A lone arginine stands out on the strands that form this binding site, with lysines, acidic residues and hydrophobic side chains spread around it. The target was an archaeal 4Fe-4S ferredoxin-type domain-containing protein, and the binder was an antibody Fv.

Target sequence: MQIYRLKINKNTCIGCNICVTSCPINFNQLKEMGYLTQENAVILVKNGMAYDIFTEGRTHNCDGCGVCVKFCPVSAIKLELLES

Starting Fv: VH: EVQLVESGGGLVQPGGSLRLSCAASGFTFSKHGMNWVRQAPGKGLEWVGEINSKINKYTTHYAESVKGRFTISRDDSKNSLYLQMNSLKTEDTAVYYCARLTYEYDPDGNPASYEVPWGQGTTVTVSS VL: DIVMTQTPLSLSVTPGQPASISCKSSQSLDDYNGYTDLNWVLQKPGQSPQRLIYEVSNRFSGVPDRFSGSGSGTDFTLKISRVEAEDVGVYYCMQDDWLLTFGQGTKLEIK

In silico complex, binder last:
Amino acid sequence: MQIYRLKINKNTCIGCNICVTSCPINFNQLKEMGYLTQENAVILVKNGMAYDIFTEGRTHNCDGCGVCVKFCPVSAIKLELLES
Amino acid sequence: EVQLVESGGGLVQPGGSLRLSCAASGFTFSKHGMNWVRQAPGKGLEWVGEINSKINKYTTHYAESVKGRFTISRDDSKNSLYLQMNSLKTEDTAVYYCARLTYEYDPDGNPASYEVPWGQGTTVTVSS
Amino acid sequence: DIVMTQTPLSLSVTPGQPASISCKSSQSLDDYNGYTDLNWVLQKPGQSPQRLIYEVSNRFSGVPDRFSGSGSGTDFTLKISRVEAEDVGVYYCMQDDWLLTFGQGTKLEIK
Repeated sequence: MQIYRLKINKNTCIGCNICVTSCPINFNQLKEMGYLTQENAVILVKNGMAYDIFTEGRTHNCDGCGVCVKFCPVSAIKLELLES
Repeated sequence: EVQLVESGGGLVQPGGSLRLSCAASGFTFSKHGMNWVRQAPGKGLEWVGEINSKINKYTTHYAESVKGRFTISRDDSKNSLYLQMNSLKTEDTAVYYCARLTYEYDPDGNPASYEVPWGQGTTVTVSS
Repeated sequence: DIVMTQTPLSLSVTPGQPASISCKSSQSLDDYNGYTDLNWVLQKPGQSPQRLIYEVSNRFSGVPDRFSGSGSGTDFTLKISRVEAEDVGVYYCMQDDWLLTFGQGTKLEIK
């Protein structure tokens, strides 16, 4: 089983929300629920800073697809594999 | 079992060049960022730099002390990490370790995480 | 770069007594998601480094429970409740929030 963690560079992130809206997991939750929370999201923005929802040693629901890394306009996001 | 083995160390004169290698096994190398860490004789650990995985665009970052002189590269098909060192100085004398500084989680949860062993290091001596 | 500053740099402890090592970072290591990328590393004499503690206070598997970490923000502490002969070596704090930096190291000896 593969477990993933996102890291966000606090010094380069501009809080644009592109990672939030481009994440396929977040998108499906928005479609089903109408909003994102810390219970259903992978990644959110608060006070102009992106952060992953980290629980039980991993980024919540992240499947390692890398879309957020690809689309971040300032390259502020790194995806780490935490193998089990 | 995860294993990291450094090689390519040796004696070199100031201004010279040397290329270190690190052979990795026991994990999916292409999916992990990798690091070089060095330790000068009698001194502490110093991070040298990193190279990220393919999904992270193979980006590299370097400590200021080596920026512009050292280049980190990887070959995922050979499970290998490299450090090209140019314009070497006497202060670059150290044992060089390659390291995977990610860690593994027990699927059943916290706190059970296993440390990934560092390599044993390869010694670089820069001396006239 | 995030600078990590350790105190003390050398520590001599009678076996069975506690030990405490302080680490200060030049900027906060806290994150909005509630975890902090602060690690403790041990290098025993003649050996490669090994990590003991991740995310301030979590022990890696196999690390004795006499080792504990605490702290937040810029101030962190590693404690050994009862030092044993096998604990000798150099202890480093290490941040991996963005990039990596080590403290100077604290040499632990048995007196």

Every effect reported here rests on a computed assessment of a predicted interface, so neither structures nor outcomes were measured. Numbering runs sequentially along each chain rather than by an antibody scheme. Binder residues are marked heavy or light, and all others belong to the target.

### Variant 1

Light Trp98→Asn replaced a CDR-L3 ring that lay against target Ile8 and Asn9. The model indicated impaired binding, and the starting design remained the running best. The variant could not be placed reliably on the target. A small polar amide probably could not replace the broad packing surface of the indole.

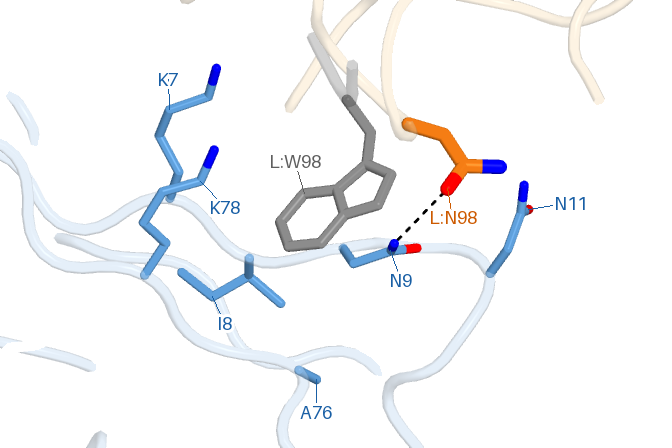
Light Trp98→Asn near target Ile8 and Asn9, with the old side chain gray, the new one orange and target residues blue. Here and below, any dashes link polar atoms that lie close in one sampled model; the text counts only contacts that most of the models share.

### Variant 2

Heavy Thr28→Lys, Asn56→Val and Asn110→Glu came together. Heavy Thr28 grazed Glu83, heavy Asn110 had no stable partner, and heavy Asn56 rested against Lys78 and Leu79, hydrogen bonding to the latter's backbone. The complex was predicted to form less readily, so the set was dropped. No dependable pose emerged. Valine cannot form a side-chain hydrogen bond, a plausible cost, although the added charges may also have mattered.

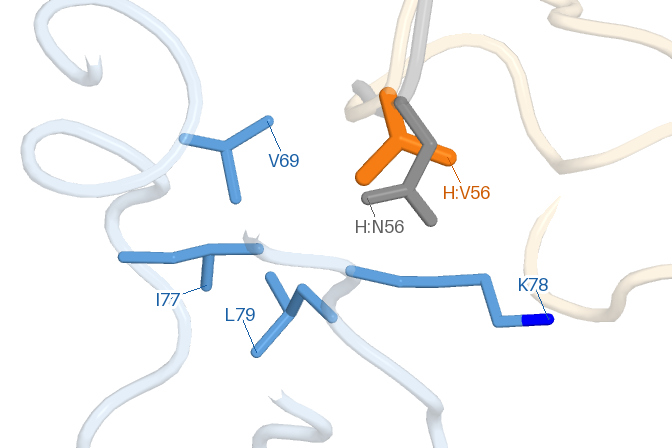
Heavy Asn56→Val, laid onto the earlier design's pose, beside target Lys78 and Leu79.

### Variant 3

Heavy Glu104→Tyr changed a CDR-H3 residue that sat against Glu83. The modelled complex was tighter, and this became the running best. The tyrosine kept that contact and also reached Ser84. It likely helped by removing repulsion between neighbouring carboxylates while offering more surface to the target's C-terminus.

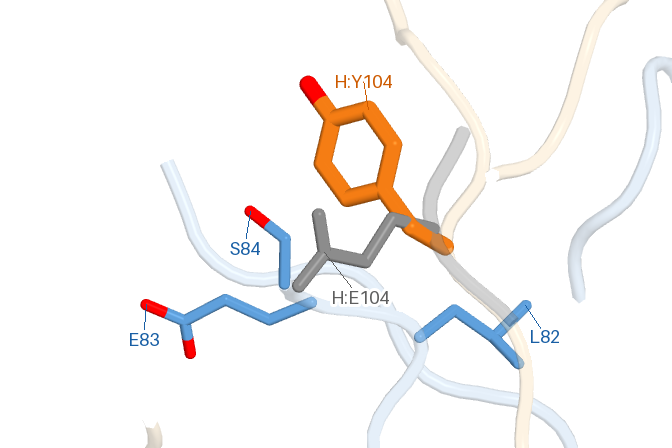
Heavy Glu104→Tyr with target Leu82, Glu83 and Ser84.

### Variant 4

Heavy Asn56→Ser shortened the residue bonded to the Leu79 backbone, while light Leu29→Ile altered one that only brushed Lys10. This variant was expected to bind far worse and was discarded. Its placement was uncertain. Serine may be too short to reach the backbone, or the branched isoleucine may have disturbed CDR-L1.

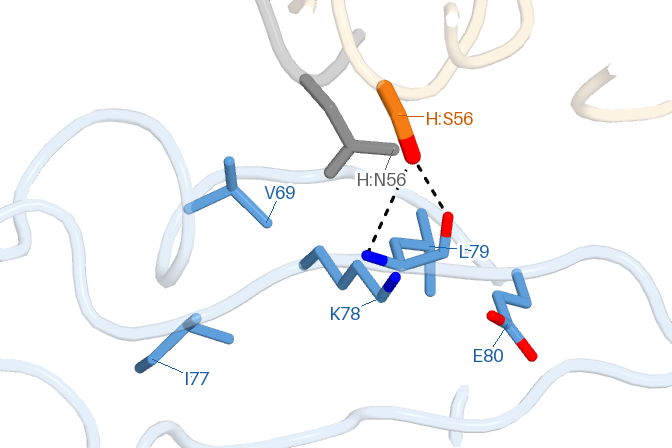
Heavy Asn56→Ser beside target Lys78, Leu79 and Glu80.

### Variant 5

Heavy Ile55→Phe was paired with light Trp98→Pro. The isoleucine contacted Gly66 and Leu79, and the tryptophan now covered Ile8, Asn9, Ala76 and Lys78. The prediction was for severely impaired binding, leaving the running best unchanged. There was no trustworthy pose to inspect. Losing the indole again is a reasonable suspect, though phenylalanine could also have crowded its site.

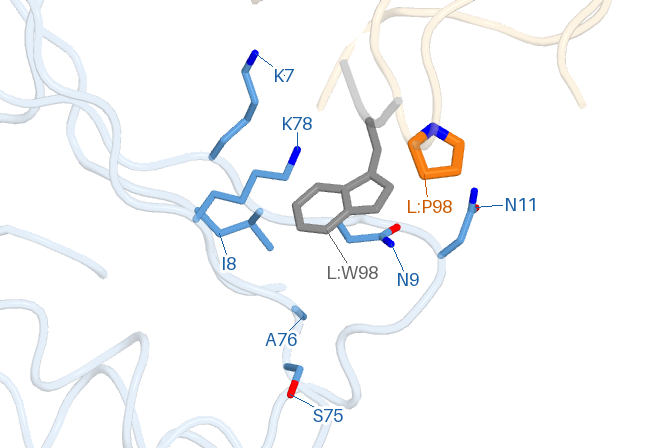
Light Trp98→Pro, overlaid on the earlier design's pose, with target Ile8, Asn9, Ala76 and Lys78.

### Variant 6

Heavy Asp108→Gly and light Asp97→Val each removed an acid. The first made no lasting target contact, while the second formed a salt bridge with Lys10. The complex was computed to form more readily, and both were carried forward.

The glycine stayed clear of the target and the valine only skimmed Lys7, against which light Trp98 now also packed. Besides the salt bridge, heavy Lys31 lost its bond to Gln2, heavy Asn52 its packing with Lys78, and heavy Tyr104 its packing with Ser84. These contacts do not readily explain the gain.

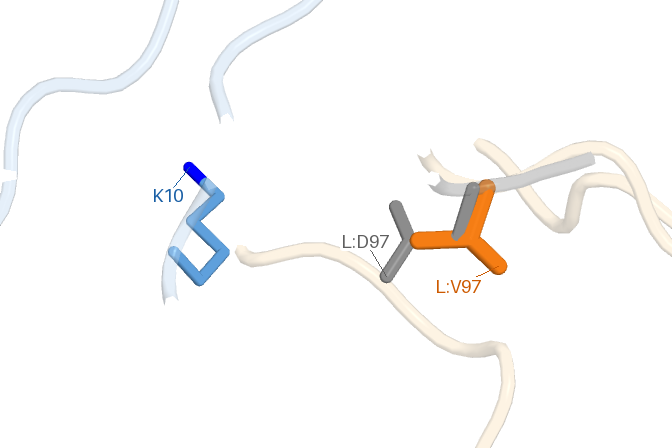
Light Asp97→Val next to target Lys10.

### Variant 7

This variant combined heavy Thr102→Val, Tyr104→Ile and Pro107→Arg with light Asn33→Pro. Heavy Thr102 touched Glu80, heavy Tyr104 met Glu83 and shared a backbone hydrogen bond with Leu82, and heavy Pro107 had no consistent contact. Light Asn33 bonded to Asp52 and leaned on Phe54. The predicted complex was much weaker, and nothing was kept. Without a reliable pose the cause is open, but proline could not have donated the asparagine's hydrogen bond.

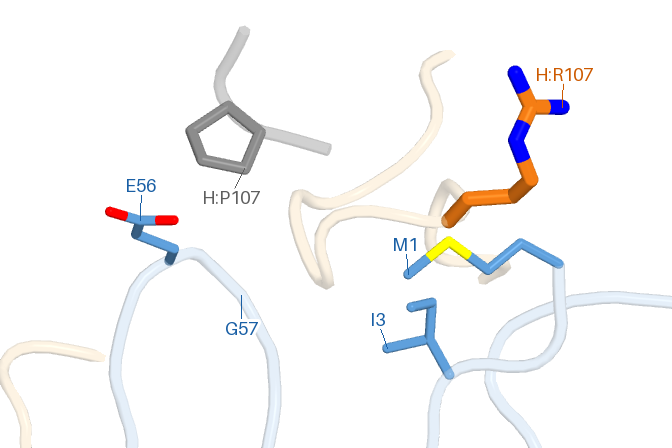
Heavy Pro107→Arg, superimposed on the earlier design's pose, near target Met1, Ile3, Glu56 and Gly57.

### Variant 8

Heavy Thr102→Asp and Tyr103→Asn accompanied light Asp31→Arg. The threonine lay against Glu80, the tyrosine loosely bordered Leu81 through Glu83, and the aspartate sat near the like-charged Asp52. The Fv was predicted to bind far worse and was set aside. It had no well-defined placement. Any relief near Asp52 may have been outweighed by putting an acid beside Glu80 and an arginine near the target's lysines.

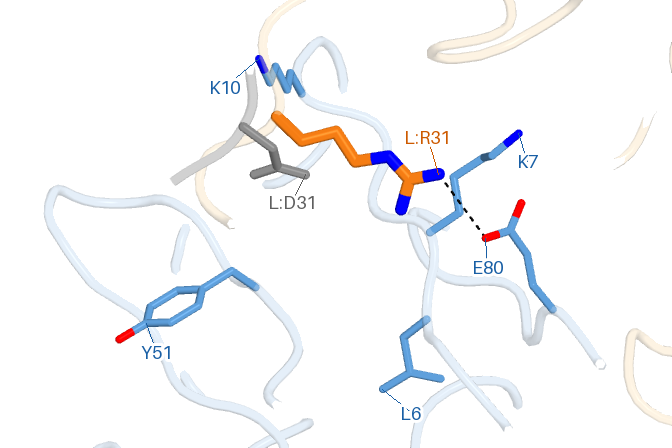
Light Asp31→Arg among target Lys7, Lys10 and Tyr51.

### Variant 9

Heavy Asn52→Phe and Ser53→Gly changed adjacent CDR-H2 residues. The asparagine just reached Lys78, and the serine had no regular target partner. Modelling indicated greatly impaired binding, so the running best stood. No convincing pose was found. With so little direct contact at stake, a change in loop shape is a plausible explanation.

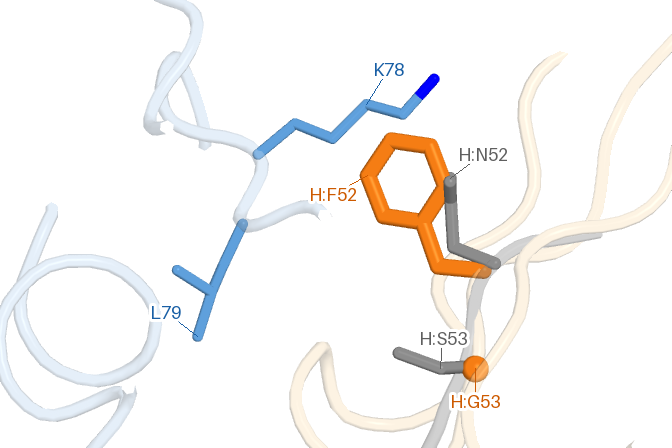
Heavy Asn52→Phe and Ser53→Gly near target Lys78 and Leu79.

### Variant 10

Heavy His32→Ser, Tyr104→Ile and Ala112→Ile were introduced together. The histidine packed against Leu81, the tyrosine engaged Leu82 and Glu83, and the alanine had no persistent contact. The complex was expected to form less readily, and the set was not retained.

The serine let go of Leu81, heavy Ile104 kept only a faint touch on Glu83, and heavy Ile112 found no partner. Heavy Thr102 left Glu80 and bonded to the Leu81 backbone, while heavy Thr28 and Lys31 gained hydrogen bonds to Glu83 and Gln2, respectively. These bonds apparently did not make up for the lost packing.

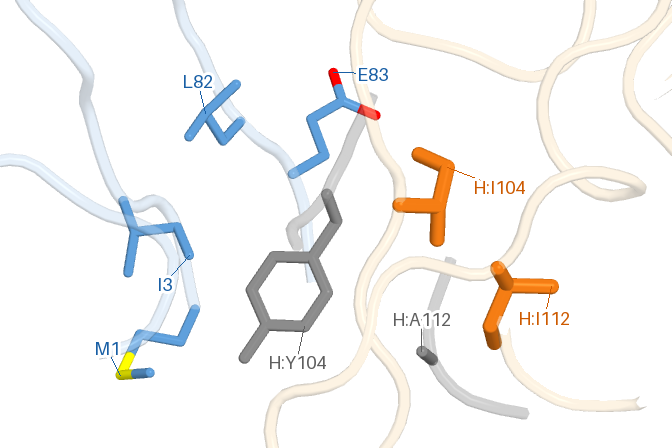
Heavy Tyr104→Ile and Ala112→Ile with target Ile3, Leu82 and Glu83.

### Variant 11

Heavy Asn56→Trp changed the partner of Lys78 and Leu79, and light Tyr35→Trp replaced a ring that hydrogen bonded to Arg5 and lay against both it and Phe54. The computed complex was far weaker, and both were dropped. The pose was unresolved, but either indole may have been too bulky to preserve the original hydrogen bond.

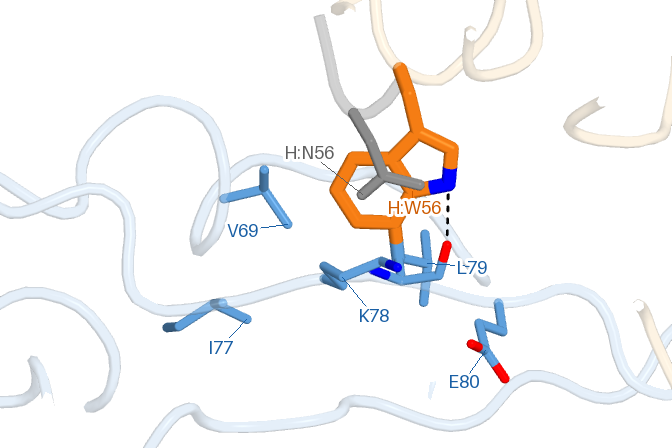
Heavy Asn56→Trp near target Val69, Lys78 and Leu79.

### Variant 12

Heavy Lys54→Glu, Lys57→Tyr and Tyr103→His altered loosely engaged positions. The first had no stable contact, the second grazed Lys70, and the third brushed Leu81 through Glu83. The variant was predicted to bind better and became the running best.

Heavy Tyr57 settled against Gly66, Val69 and Lys70 and bonded to the Gly66 backbone. Heavy His103 packed against Glu80, and its backbone bonded to Glu80 and to the Glu83 backbone. Heavy Glu54 stayed unengaged, heavy Ile55 traded Gly66 for Tyr4, and light Asn33 added packing with Asp52. Both new rings plausibly contributed, as might removing a positive charge near Lys70.

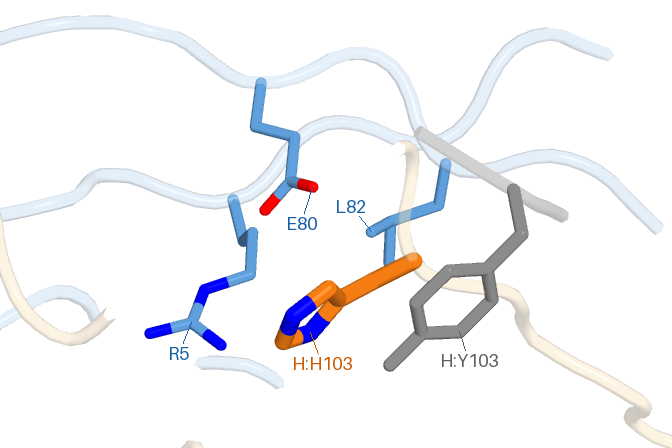
Heavy Tyr103→His with target Arg5, Glu80 and Leu82.

### Variant 13

The substitutions were heavy Gly33→Gln, Ile55→Pro, Asp106→Asn and Pro111→Gly. Only the isoleucine had steady contacts, with Tyr4 and Leu79. The model reported improved binding, and all four were kept. The new proline retained only Leu79, the glutamine just reached Lys78, and the other two remained unengaged. Heavy Asn56 lost its packing with Lys78. The contacts offer no clear explanation, though the loops' preferred shapes may have shifted.

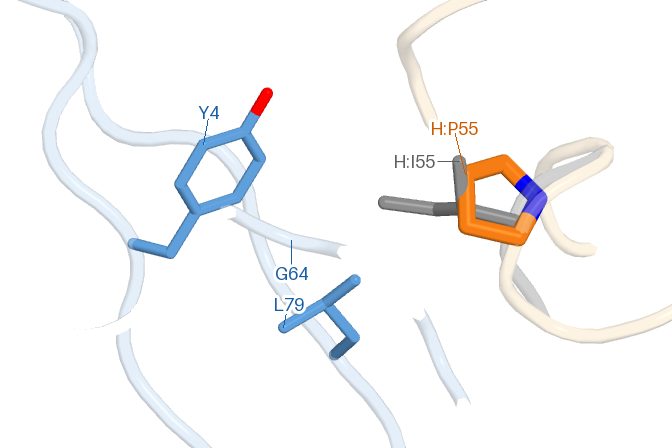
Heavy Ile55→Pro near target Tyr4, Gly64 and Leu79.

### Variant 14

Heavy His103→Tyr restored the original residue. By now the histidine hydrogen bonded to Arg5, alongside its backbone bonds to Glu80 and Glu83. The complex was predicted to form less readily, so histidine stayed.

Tyrosine kept the Glu83 bond and lay against Leu82, but lost the bonds to Arg5 and Glu80. Heavy Arg100 lost packing with Glu83, as did heavy Tyr105 with Ile3, and light Asp96 ended up near the like-charged Glu80. This single substitution isolated a preference for histidine, probably because its compact polar ring fits between Arg5 and Glu80.

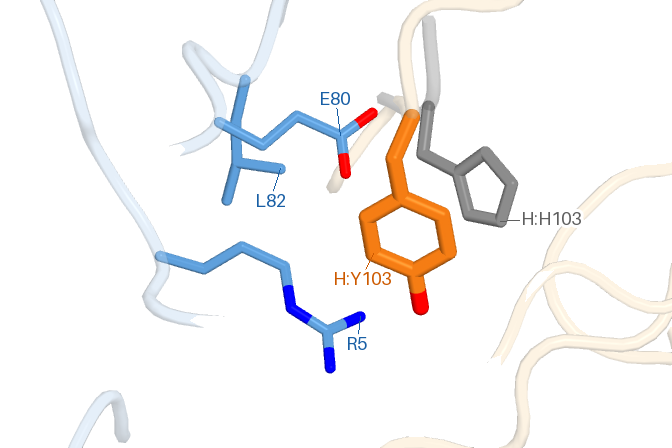
Heavy His103→Tyr with target Arg5, Glu80 and Leu82.

### Variant 15

Heavy Asn56→Asp was combined with light Asp30→Thr. The asparagine contacted Leu79 and bonded to its backbone, while the aspartate's own backbone bonded to Lys10. The modelled complex was weaker, and neither was adopted.

Heavy Asp56 kept the Leu79 interactions and added packing with Lys78, but light Thr30 scarcely reached Lys10. Light Tyr32 lost Lys46 and Asn47, and heavy His103 lost its bond to Glu80. Light Asp31 gained a salt bridge to Arg5 but approached Asp52, whose backbone now bonded to light Asn33. A rearranged CDR-L1 may have been the cost, though neither substitution was tested alone.

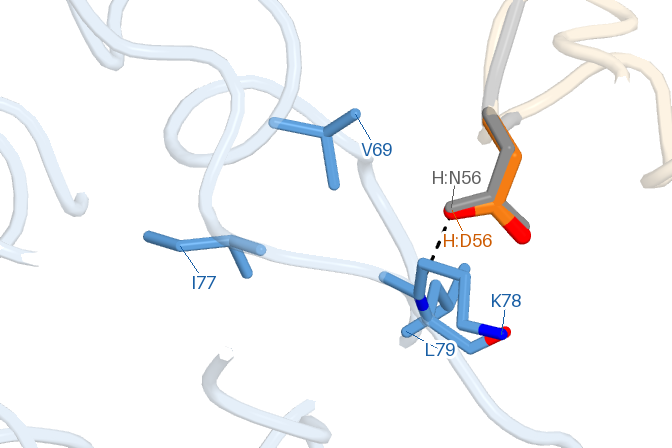
Heavy Asn56→Asp beside target Ile77, Lys78 and Leu79.

### The resulting design

Variant 13 was the overall best, with far better predicted binding than the start. It carried heavy Gly33→Gln, Lys54→Glu, Ile55→Pro, Lys57→Tyr, Tyr103→His, Glu104→Tyr, Asp106→Asn, Asp108→Gly and Pro111→Gly, plus light Asp97→Val.

Final Fv: VH: EVQLVESGGGLVQPGGSLRLSCAASGFTFSKHQMNWVRQAPGKGLEWVGEINSEPNYYTTHYAESVKGRFTISRDDSKNSLYLQMNSLKTEDTAVYYCARLTHYYNPGGNGASYEVPWGQGTTVTVSS VL: DIVMTQTPLSLSVTPGQPASISCKSSQSLDDYNGYTDLNWVLQKPGQSPQRLIYEVSNRFSGVPDRFSGSGSGTDFTLKISRVEAEDVGVYYCMQDVWLLTFGQGTKLEIK

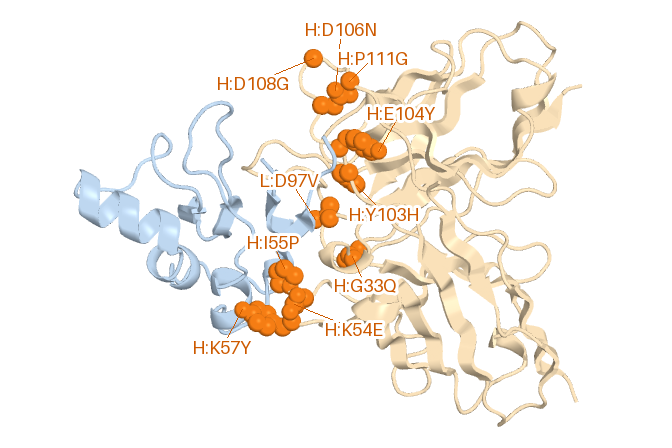
The whole final complex, with the target pale blue, the binder pale orange and side chains that differ from the start as orange spheres.

The predictions favored a binder that follows the target's C-terminal stretch with backbone hydrogen bonds and sets rings alongside it. The clearest preferences, from single substitutions, were for light Trp98 as a broad packing surface, heavy His103 between Arg5 and Glu80, and heavy Tyr104 over an acid beside Glu83. Heavy Tyr57 against Val69 and Lys70 and heavy Asn56 at Leu79 had support only from combined changes.

Complementary charges completed the modelled interface, although these positions were never varied: light Asp37 with Arg5, light Asp96 with Lys7, heavy Glu50 with Lys78, and heavy Arg100 with Glu83. The salt bridge to Lys10 appeared dispensable.

The predictions argued against shrinking light Trp98 or restoring heavy Tyr103. More tentatively, they disfavored replacing heavy Asn56, swapping heavy Tyr104 for isoleucine, or disturbing the CDR-L1 hydrogen bonds to Arg5, Lys10 and Asp52.